Mutating a helical minibinder against ComGF

A tyrosine stood out among the methionines and aliphatic side chains along one helical face of the target, competence protein ComGF from Thermoactinomycetaceae. The starting design, a 73-residue minibinder, laid two helices against that face. Every structure and binding outcome here was computed, and none was measured.

Target sequence: MVIIIPAVMNLYLSMERDLKKIVGKQHLQGEAAAWMTDFRDEVKSGRHFRLTEEGWLLFERSSGDTVRYSHDRRRLVRSVRRAGEKRFKGRTVMAHNVYIVTFATDREGVFVDIGLQNWHSDVSYQTYIRGRAP

Starting binder: NPAREVGLALYERTAHAQAVARETLREVTERRERREARGEHDEEEKAEQAETERELQAKIARFEAFRVLVLHL

The two are predicted to dock like this:
């Protein structure tokens, strides 16, 4: 009894630790998937992809508004500058747990490399998304 | 009885962990179904997804076996 209880408790803790790693990974994958779907749809209707000096993504919607994606304290943040205005407004957190994001652009689209991390796991994704046809 | 109390506590913690595993499996399955509904068919991603679902199912089964074990402490 005395020897069995510590062994059973250690087995439980091992099983729990293994579960937390999978749960943590799945939470990151879920957050990335949700954001990526929205981001992909927006880029597909966008044009004039470019980067700020900080490496943040800029592009224009068909409305003429400019969208900016920036990285701020482990968050991916979207802002919009309406046509004819000078400032970006409407900061929206699109994803949490973002320890790094890198954008690269060409005339036709956007490459994104994003890394997400929590206490239990980390995941990364790389993809290229083509913008609106001429 | 202290041993009985430890066994009951482990049974309840294991039941909770098992419920978390089942909820995570449900979330993983739902994410796969949404991807399929959008017509996304990346074979590498599908294989990784299937392995994750199998792994969660195995852990659920292992937690069930552990719940039976602790009832006999």
């Amino acid at each position: 009894m005395v020897i069995i209880i510590p062994a059973v408790m250690n087995l439980y803790l091992s099983m729990e630790r293994d579960l937390k790693k999978i749960v943590g990974k799945q939470h990151l994958q879920g957050e990335a998937a949700a954001w990526m779907t929205d981001f992909r749809d927006e880029v597909k209707s966008g044009r004039h992809f470019r980067l700020t000096e900080e490496g943040w993504l800029l592009f224009e919607r068909s409305s003429g508004d400019t969208v900016r994606y920036s990285h701020d304290r482990r968050r991916l943040v979207r802002s919009v500058r309406r046509a004819g205005e000078k400032r970006f407004k409407g900061r929206t957190v699109m994803a949490h747990n973002v320890y790094i994001v890198t954008f690269a652009t060409d005339r036709e689209g956007v490459f994104v490399d994003i890394g997400l991390q929590n206490w239990h796991s980390d995941v990364s994704y790389q993809t290229y998304i083509r913008g609106r046809a001429p | 009885n202290p041993a009985r109390e430890v066994g009951l506590a482990l049974y309840e913690r294991t039941a909770h962990a098992q419920a978390v595993a089942r909820e995570t499996l449900r979330e993983v399955t739902e994410r796969r179904e949404r991807r399929e509904a959008r017509g996304e068919h990346d074979e590498e991603e599908k294989a990784e997804q299937a392995e994750t679902e199998r792994e969660l199912q195995a852990k659920i089964a292992r937690f069930e076996a552990f719940r039976v074990l602790v009832l006999h402490l």

That tyrosine was the target's Tyr12. All mutations were in the binder, and each variant was built on the best design so far, called the working design.

1. Ala17Pro changed a first-helix alanine that grazed target Tyr12 and Leu19. Set against the starting design, the variant was a weaker predicted binder. The proline brushed target Glu16 and Leu19, and binder Thr14 took over from Arg13 in packing against the tyrosine. Proline lacks a backbone amide hydrogen and probably disturbed the helix.

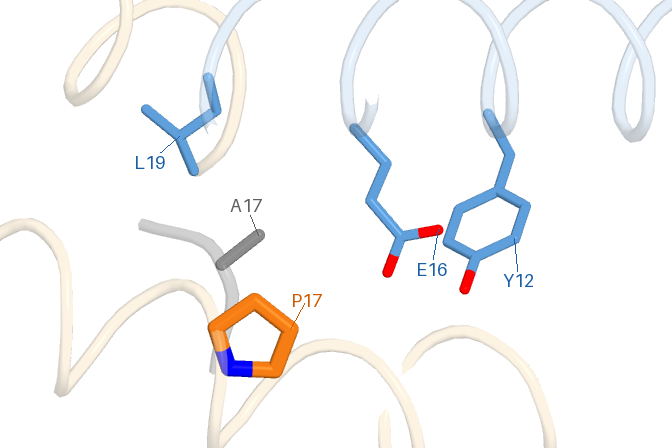
Ala17Pro beside target Tyr12, Glu16 and Leu19, with the old side chain gray, the new one orange and target residues blue. The close-ups each come from a single predicted structure, whose polar contacts are dashed; only those that persist from model to model count as bonds in the text.

2. Arg31Lys, Glu48Gln and Phe66Asp came together. Arg31 had hydrogen-bonded to target Gln26, Glu48 had formed a salt bridge with target Lys25, and Phe66, on the second helix, had covered target Val8, Leu11, Tyr12 and Met15. With these in place, predicted binding was far weaker than for the working design. No reliable pose emerged, so a cost from placing aspartate on a hydrophobic patch was only a plausible guess.

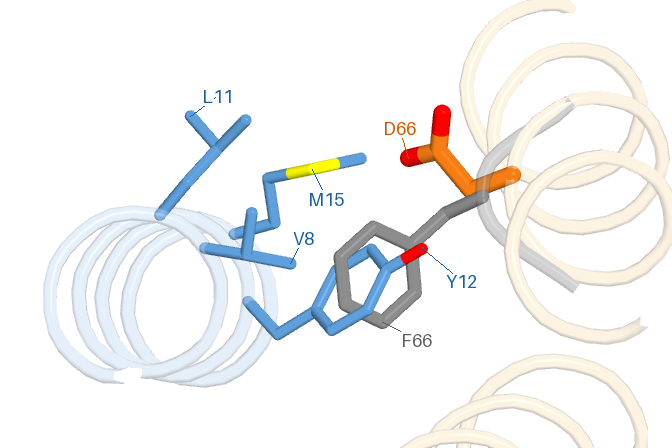
Phe66Asp with target Val8, Leu11, Tyr12 and Met15.

3. Arg31His, Arg38Gln and Leu56Tyr replaced, respectively, the partner of target Gln26, an arginine skimming target Thr37 and a leucine resting on target Ile22. When they were introduced, computed binding was greatly weakened. This binder could not be placed with confidence either. Tyrosine may have been too bulky at position 56, but the three effects could not be separated.

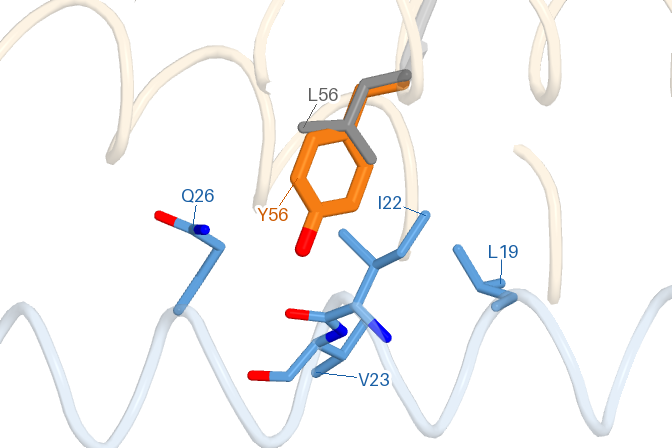
Leu56Tyr, laid onto the earlier design's pose, with target Leu19, Ile22, Val23 and Gln26.

4. Arg31Lys, Arg62Asn and Phe66Tyr altered the partner of target Gln26 and two second-helix residues that lay against target Met15. The sequence containing them was predicted to bind more loosely. Tyr66 kept the phenylalanine's contacts and hydrogen-bonded to the backbone of target Val8, whereas Lys31 and Asn62 scarcely reached their partners. That suggested the lost arginines mattered, without clearing the tyrosine.

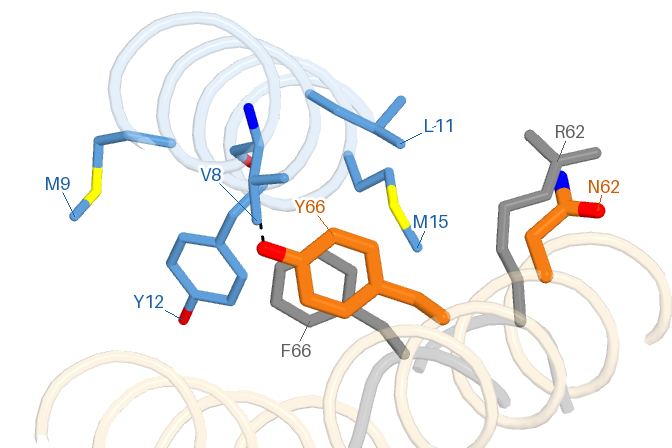
Phe66Tyr and Arg62Asn with target Val8, Leu11, Tyr12 and Met15.

5. Arg38His changed the residue late in the first helix that skimmed target Thr37. With it included, the binder was expected to track the working design closely. Histidine made no lasting target contact, and there had apparently been little to lose. The starting sequence remained the working design.

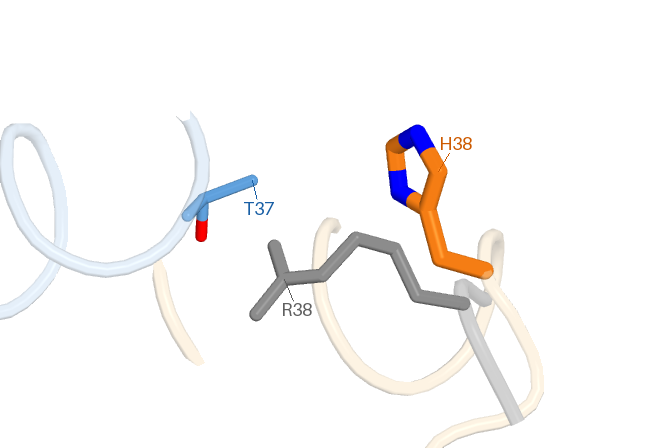
Arg38His with target Thr37.

6. Lys59Met replaced a second-helix lysine lying across target Asp18, Leu19 and Ile22. This variant was a stronger predicted binder than the working design and took its place. Methionine kept those contacts and added target Met15, probably because an uncharged, flexible chain suited this largely hydrophobic stretch. Elsewhere, binder Val20 met target Leu19 and binder Glu48 hydrogen-bonded to target Tyr125, while binder Arg31 lost its bond to target Gln26.

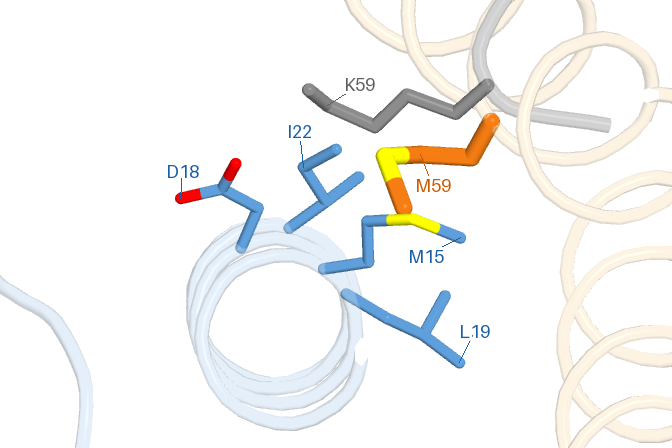
Lys59Met with target Met15, Asp18, Leu19 and Ile22.

7. Ala3Met, Leu10Phe and Thr14Ile enlarged three first-helix residues. Ala3 had touched target Ile5, Leu10 had rested on target Met9 and Tyr12, and Thr14 had grazed that tyrosine. With all three in place, modelled binding was weaker. Phe10 kept the leucine's partners and Ile14 settled against the tyrosine, but Met3 found no steady partner and binder Glu48 let go of target Gln29 and Tyr125. Bulk at one end may have shifted the other.

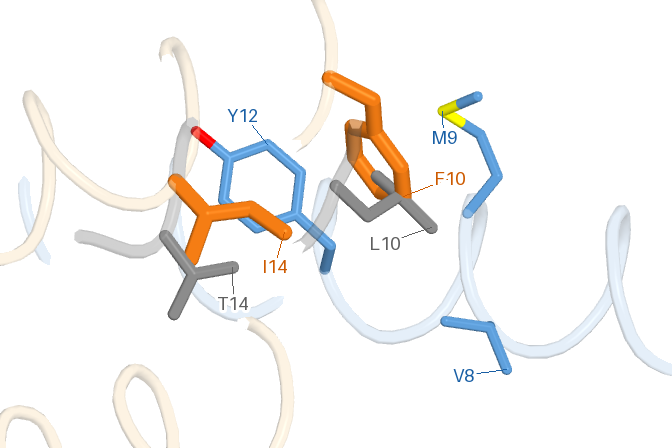
Leu10Phe and Thr14Ile with target Val8, Met9 and Tyr12.

8. Phe66Leu, on its own, replaced the ring spanning target Val8, Leu11, Tyr12 and Met15. When it was introduced, predicted binding was weakened. Leucine reached only Tyr12 and Met15 of that group, so it was probably too small to cover the patch despite being hydrophobic.

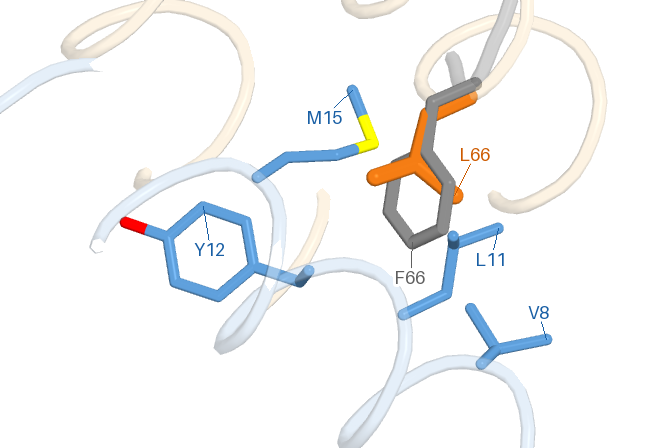
Phe66Leu with target Val8, Leu11, Tyr12 and Met15.

9. Glu40Asp, Glu48Arg and Thr52Trp changed the connecting loop and second helix. Glu40 had brushed target Thr37, while Glu48 and Thr52 had hydrogen-bonded to target Tyr125 and Gln29, respectively. This sequence bound far more loosely in the prediction. Asp40 had no steady contact, Arg48 hardly met the target, and Trp52 lay on target Gln26 and Gln29 without the hydrogen bond. Binder Glu55 also lost target Ile22 and Lys25, suggesting that the large ring or the reversed charge had displaced the helix.

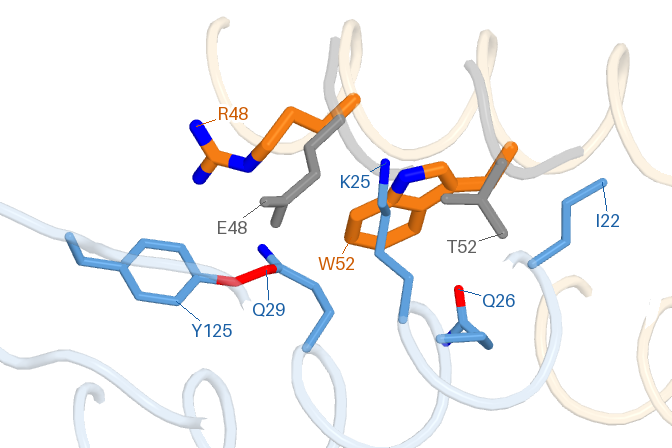
Thr52Trp and Glu48Arg with target Ile22, Lys25, Gln26, Gln29 and Tyr125.

10. Glu40Asp alone shortened the loop residue beside target Thr37. Carrying it, the binder was predicted to perform much like the working design, and it was not kept. Aspartate again had no steady partner. The previous loss therefore probably arose at position 48, position 52 or both.

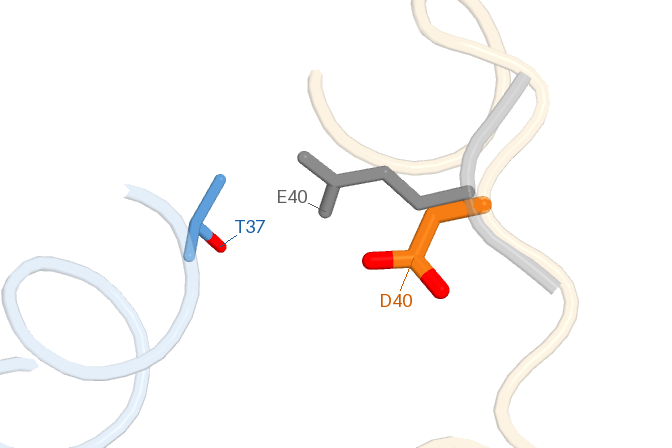
Glu40Asp with target Thr37.

11. Glu44Gln, Glu45Met and Glu48Ser replaced three glutamates early in the second helix, of which only Glu48 had steadily touched the target, at Gln29 and Tyr125. Set against the working design, the variant was a stronger predicted binder, and all three mutations were carried forward. Gln44 lay against target Tyr125 and hydrogen-bonded to the backbone and side chain of target Gln126. Met45 nestled among target Ala32, Ala33, Met36 and Tyr125, and Ser48 hydrogen-bonded to target Gln29 and Tyr125. Binder Arg35 and Glu40 also gained bonds to target Thr37. The likely benefit was an interface extended across the target's helix and neighbouring strand, though no single mutation could be credited.

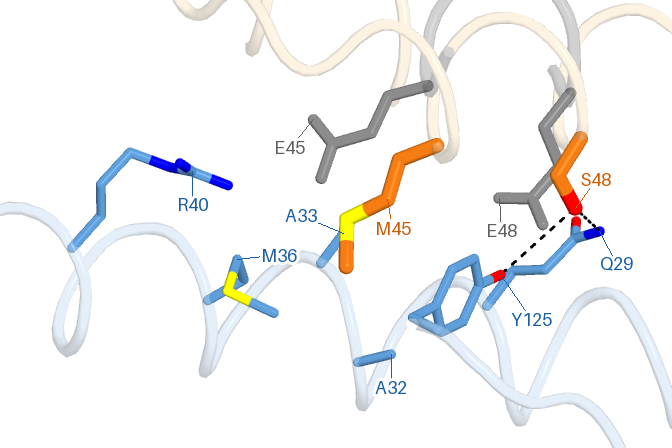
Glu48Ser and Glu45Met with target Gln29, Ala32, Ala33, Met36 and Tyr125.

12. Leu10Lys, Glu40Arg and Gln44Ser changed residues that had engaged the target at Tyr12, Thr37 and the strand, respectively. With these in place, computed binding was far weaker. Lys10 still touched the tyrosine and Arg40 gained a salt bridge to target Asp41, but Ser44 lost the bonds to target Gln126. Serine was probably too short, although the new charges may also have contributed.

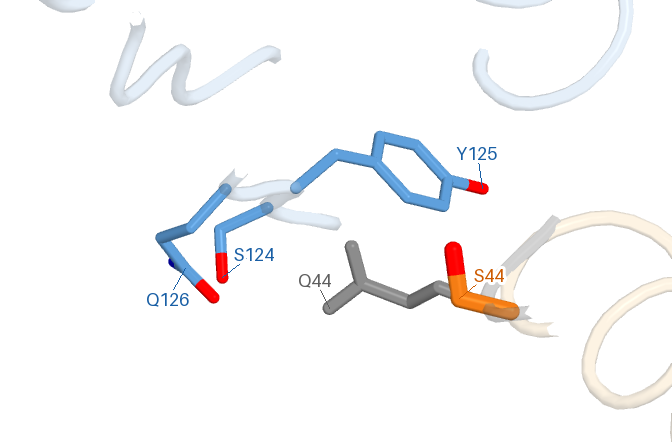
Gln44Ser with target Ser124, Tyr125 and Gln126.

13. Arg13Leu replaced a first-helix arginine that leaned on target Tyr12 and paired with target Glu16. Its introduction left predicted binding essentially unchanged, and it was not adopted. Leucine kept the packing against the tyrosine, suggesting that the salt bridge added little.

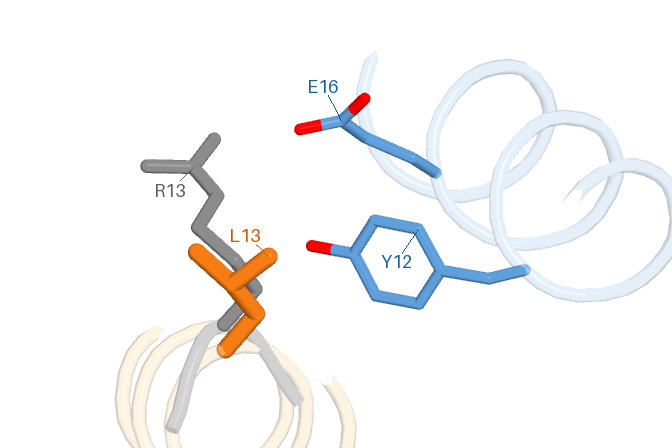
Arg13Leu with target Tyr12 and Glu16.

14. Arg22Glu reversed a first-helix charge that had no steady target contact. The sequence containing it bound about as tightly in the model, and the working design stood. Glutamate likewise stayed clear of the target, which probably explained the indifference.

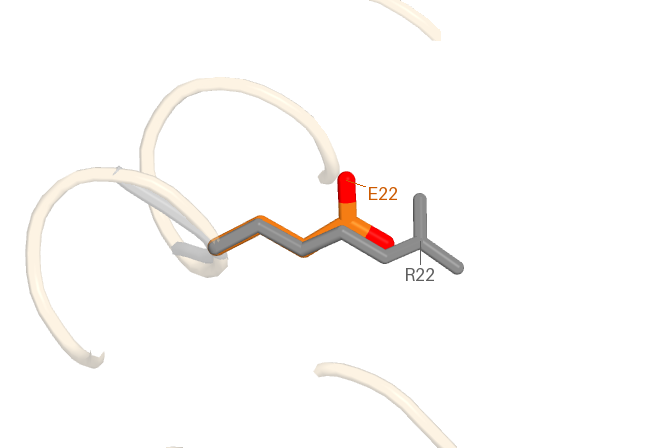
Arg22Glu, with no target residue near enough to be drawn.

15. Arg38Ala trimmed the arginine that skimmed target Thr37. With it included, the binder was expected to stay level with the working design, which was retained. Alanine made no lasting contact. As with histidine earlier, the position seemed peripheral.

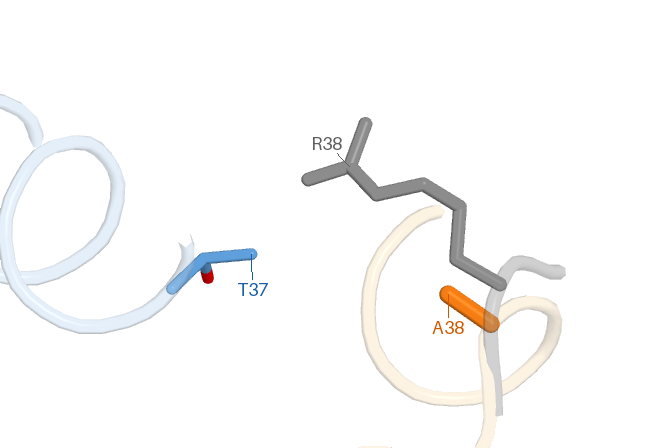
Arg38Ala with target Thr37.

16. Ala3Phe enlarged an alanine near the binder's amino terminus that by then only grazed target Ile5. The variant was a roughly equivalent predicted binder and was not carried forward. The ring did pack against target Met1 and Ile5, so the contacts alone did not explain the lack of gain.

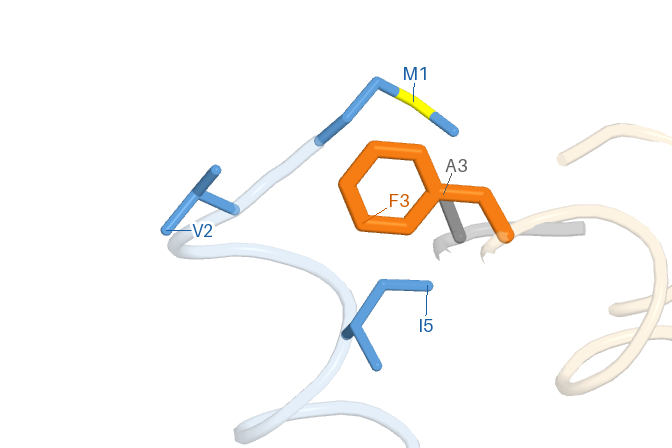
Ala3Phe with target Met1, Val2 and Ile5.

17. Thr52Tyr, Met59Leu and Leu73Trp came together. Thr52 had hydrogen-bonded to target Gln29, Met59 had spanned target Met15 to Ile22, and the terminal Leu73 had touched target Val8. With these in place, predicted binding was weaker. Tyr52 traded its hydrogen bond for packing on target Ile22, Lys25, Gln26 and Gln29, Trp73 stayed on the valine, and Leu59 lost target Met15 and Ile22. Leucine's shorter reach was one plausible cause, and bulk at position 52 another.

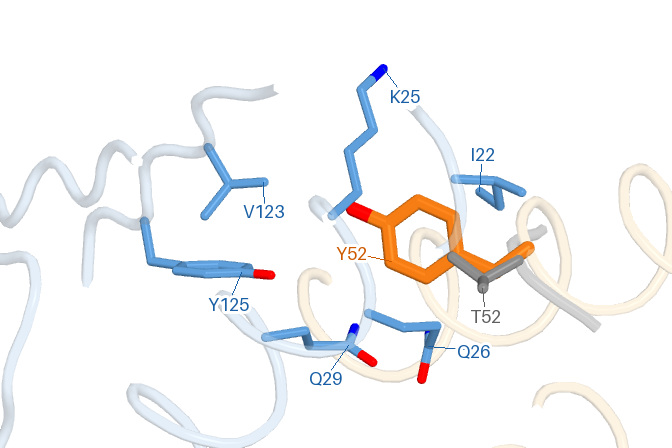
Thr52Tyr with target Ile22, Lys25, Gln26, Gln29 and Tyr125.

18. Gln44Glu, Met45Glu and Gln49Asn changed two residues seated on target Tyr125 and one that brushed target Gln29. When they were introduced, modelled binding was weakened. Glu44 only grazed target Gln126 and Glu45 only target Ala33, while Asn49 kept its faint contact. Carboxylates probably suited this region poorly, since glutamate offers neither glutamine's side-chain hydrogen-bond donor nor methionine's hydrophobic tip.

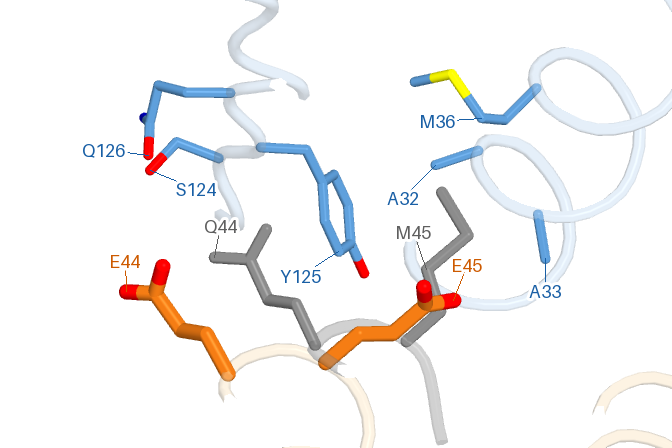
Met45Glu and Gln44Glu with target Ala32, Ala33, Met36, Tyr125 and Gln126.

The best design overall was variant 11, which carried Glu44Gln, Glu45Met, Glu48Ser and Lys59Met. Its interface was modelled with confidence, and it was predicted to bind more strongly than the start.

Final binder: NPAREVGLALYERTAHAQAVARETLREVTERRERREARGEHDEQMKASQAETERELQAMIARFEAFRVLVLHL

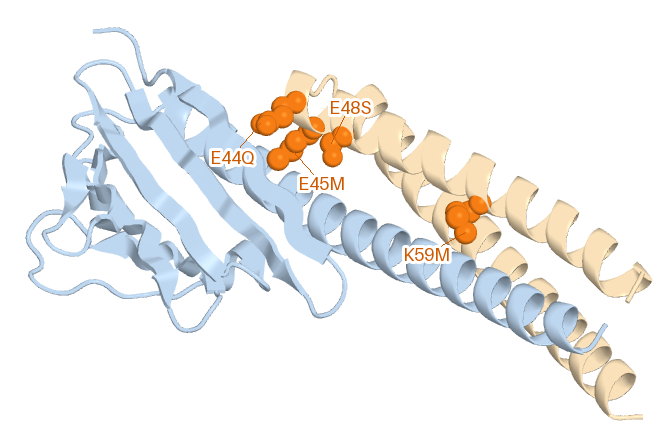
The final complex, with the target pale blue, the binder pale orange and side chains that differ from the start as orange spheres.

The predictions favored hydrophobic cover along the target's helix from Val8 to Val23. Binder position 66 did better with phenylalanine than with leucine, and position 59 did better with methionine than with lysine, each shown by a single mutation. Binder Leu10, Leu56 and Phe63 added to that surface, while Arg31, Glu55 and Arg62 supplied polar partners for target Gln26, Lys25 and Asp18. Around target Tyr125, the predictions favored an uncharged set, tested as a group: an amide at binder position 44 to bond with the strand, a flexible hydrophobic chain at 45 and a small hydroxyl at 48.

They disfavored proline at binder position 17. On the less certain evidence of combined mutations, they also disfavored aspartate at 66, glutamates at 44 and 45, serine at 44, arginine at 48, large aromatic rings at 52 or 56, and replacing Arg31. The single mutations at binder positions 3, 13, 22, 38 and 40 made little predicted difference.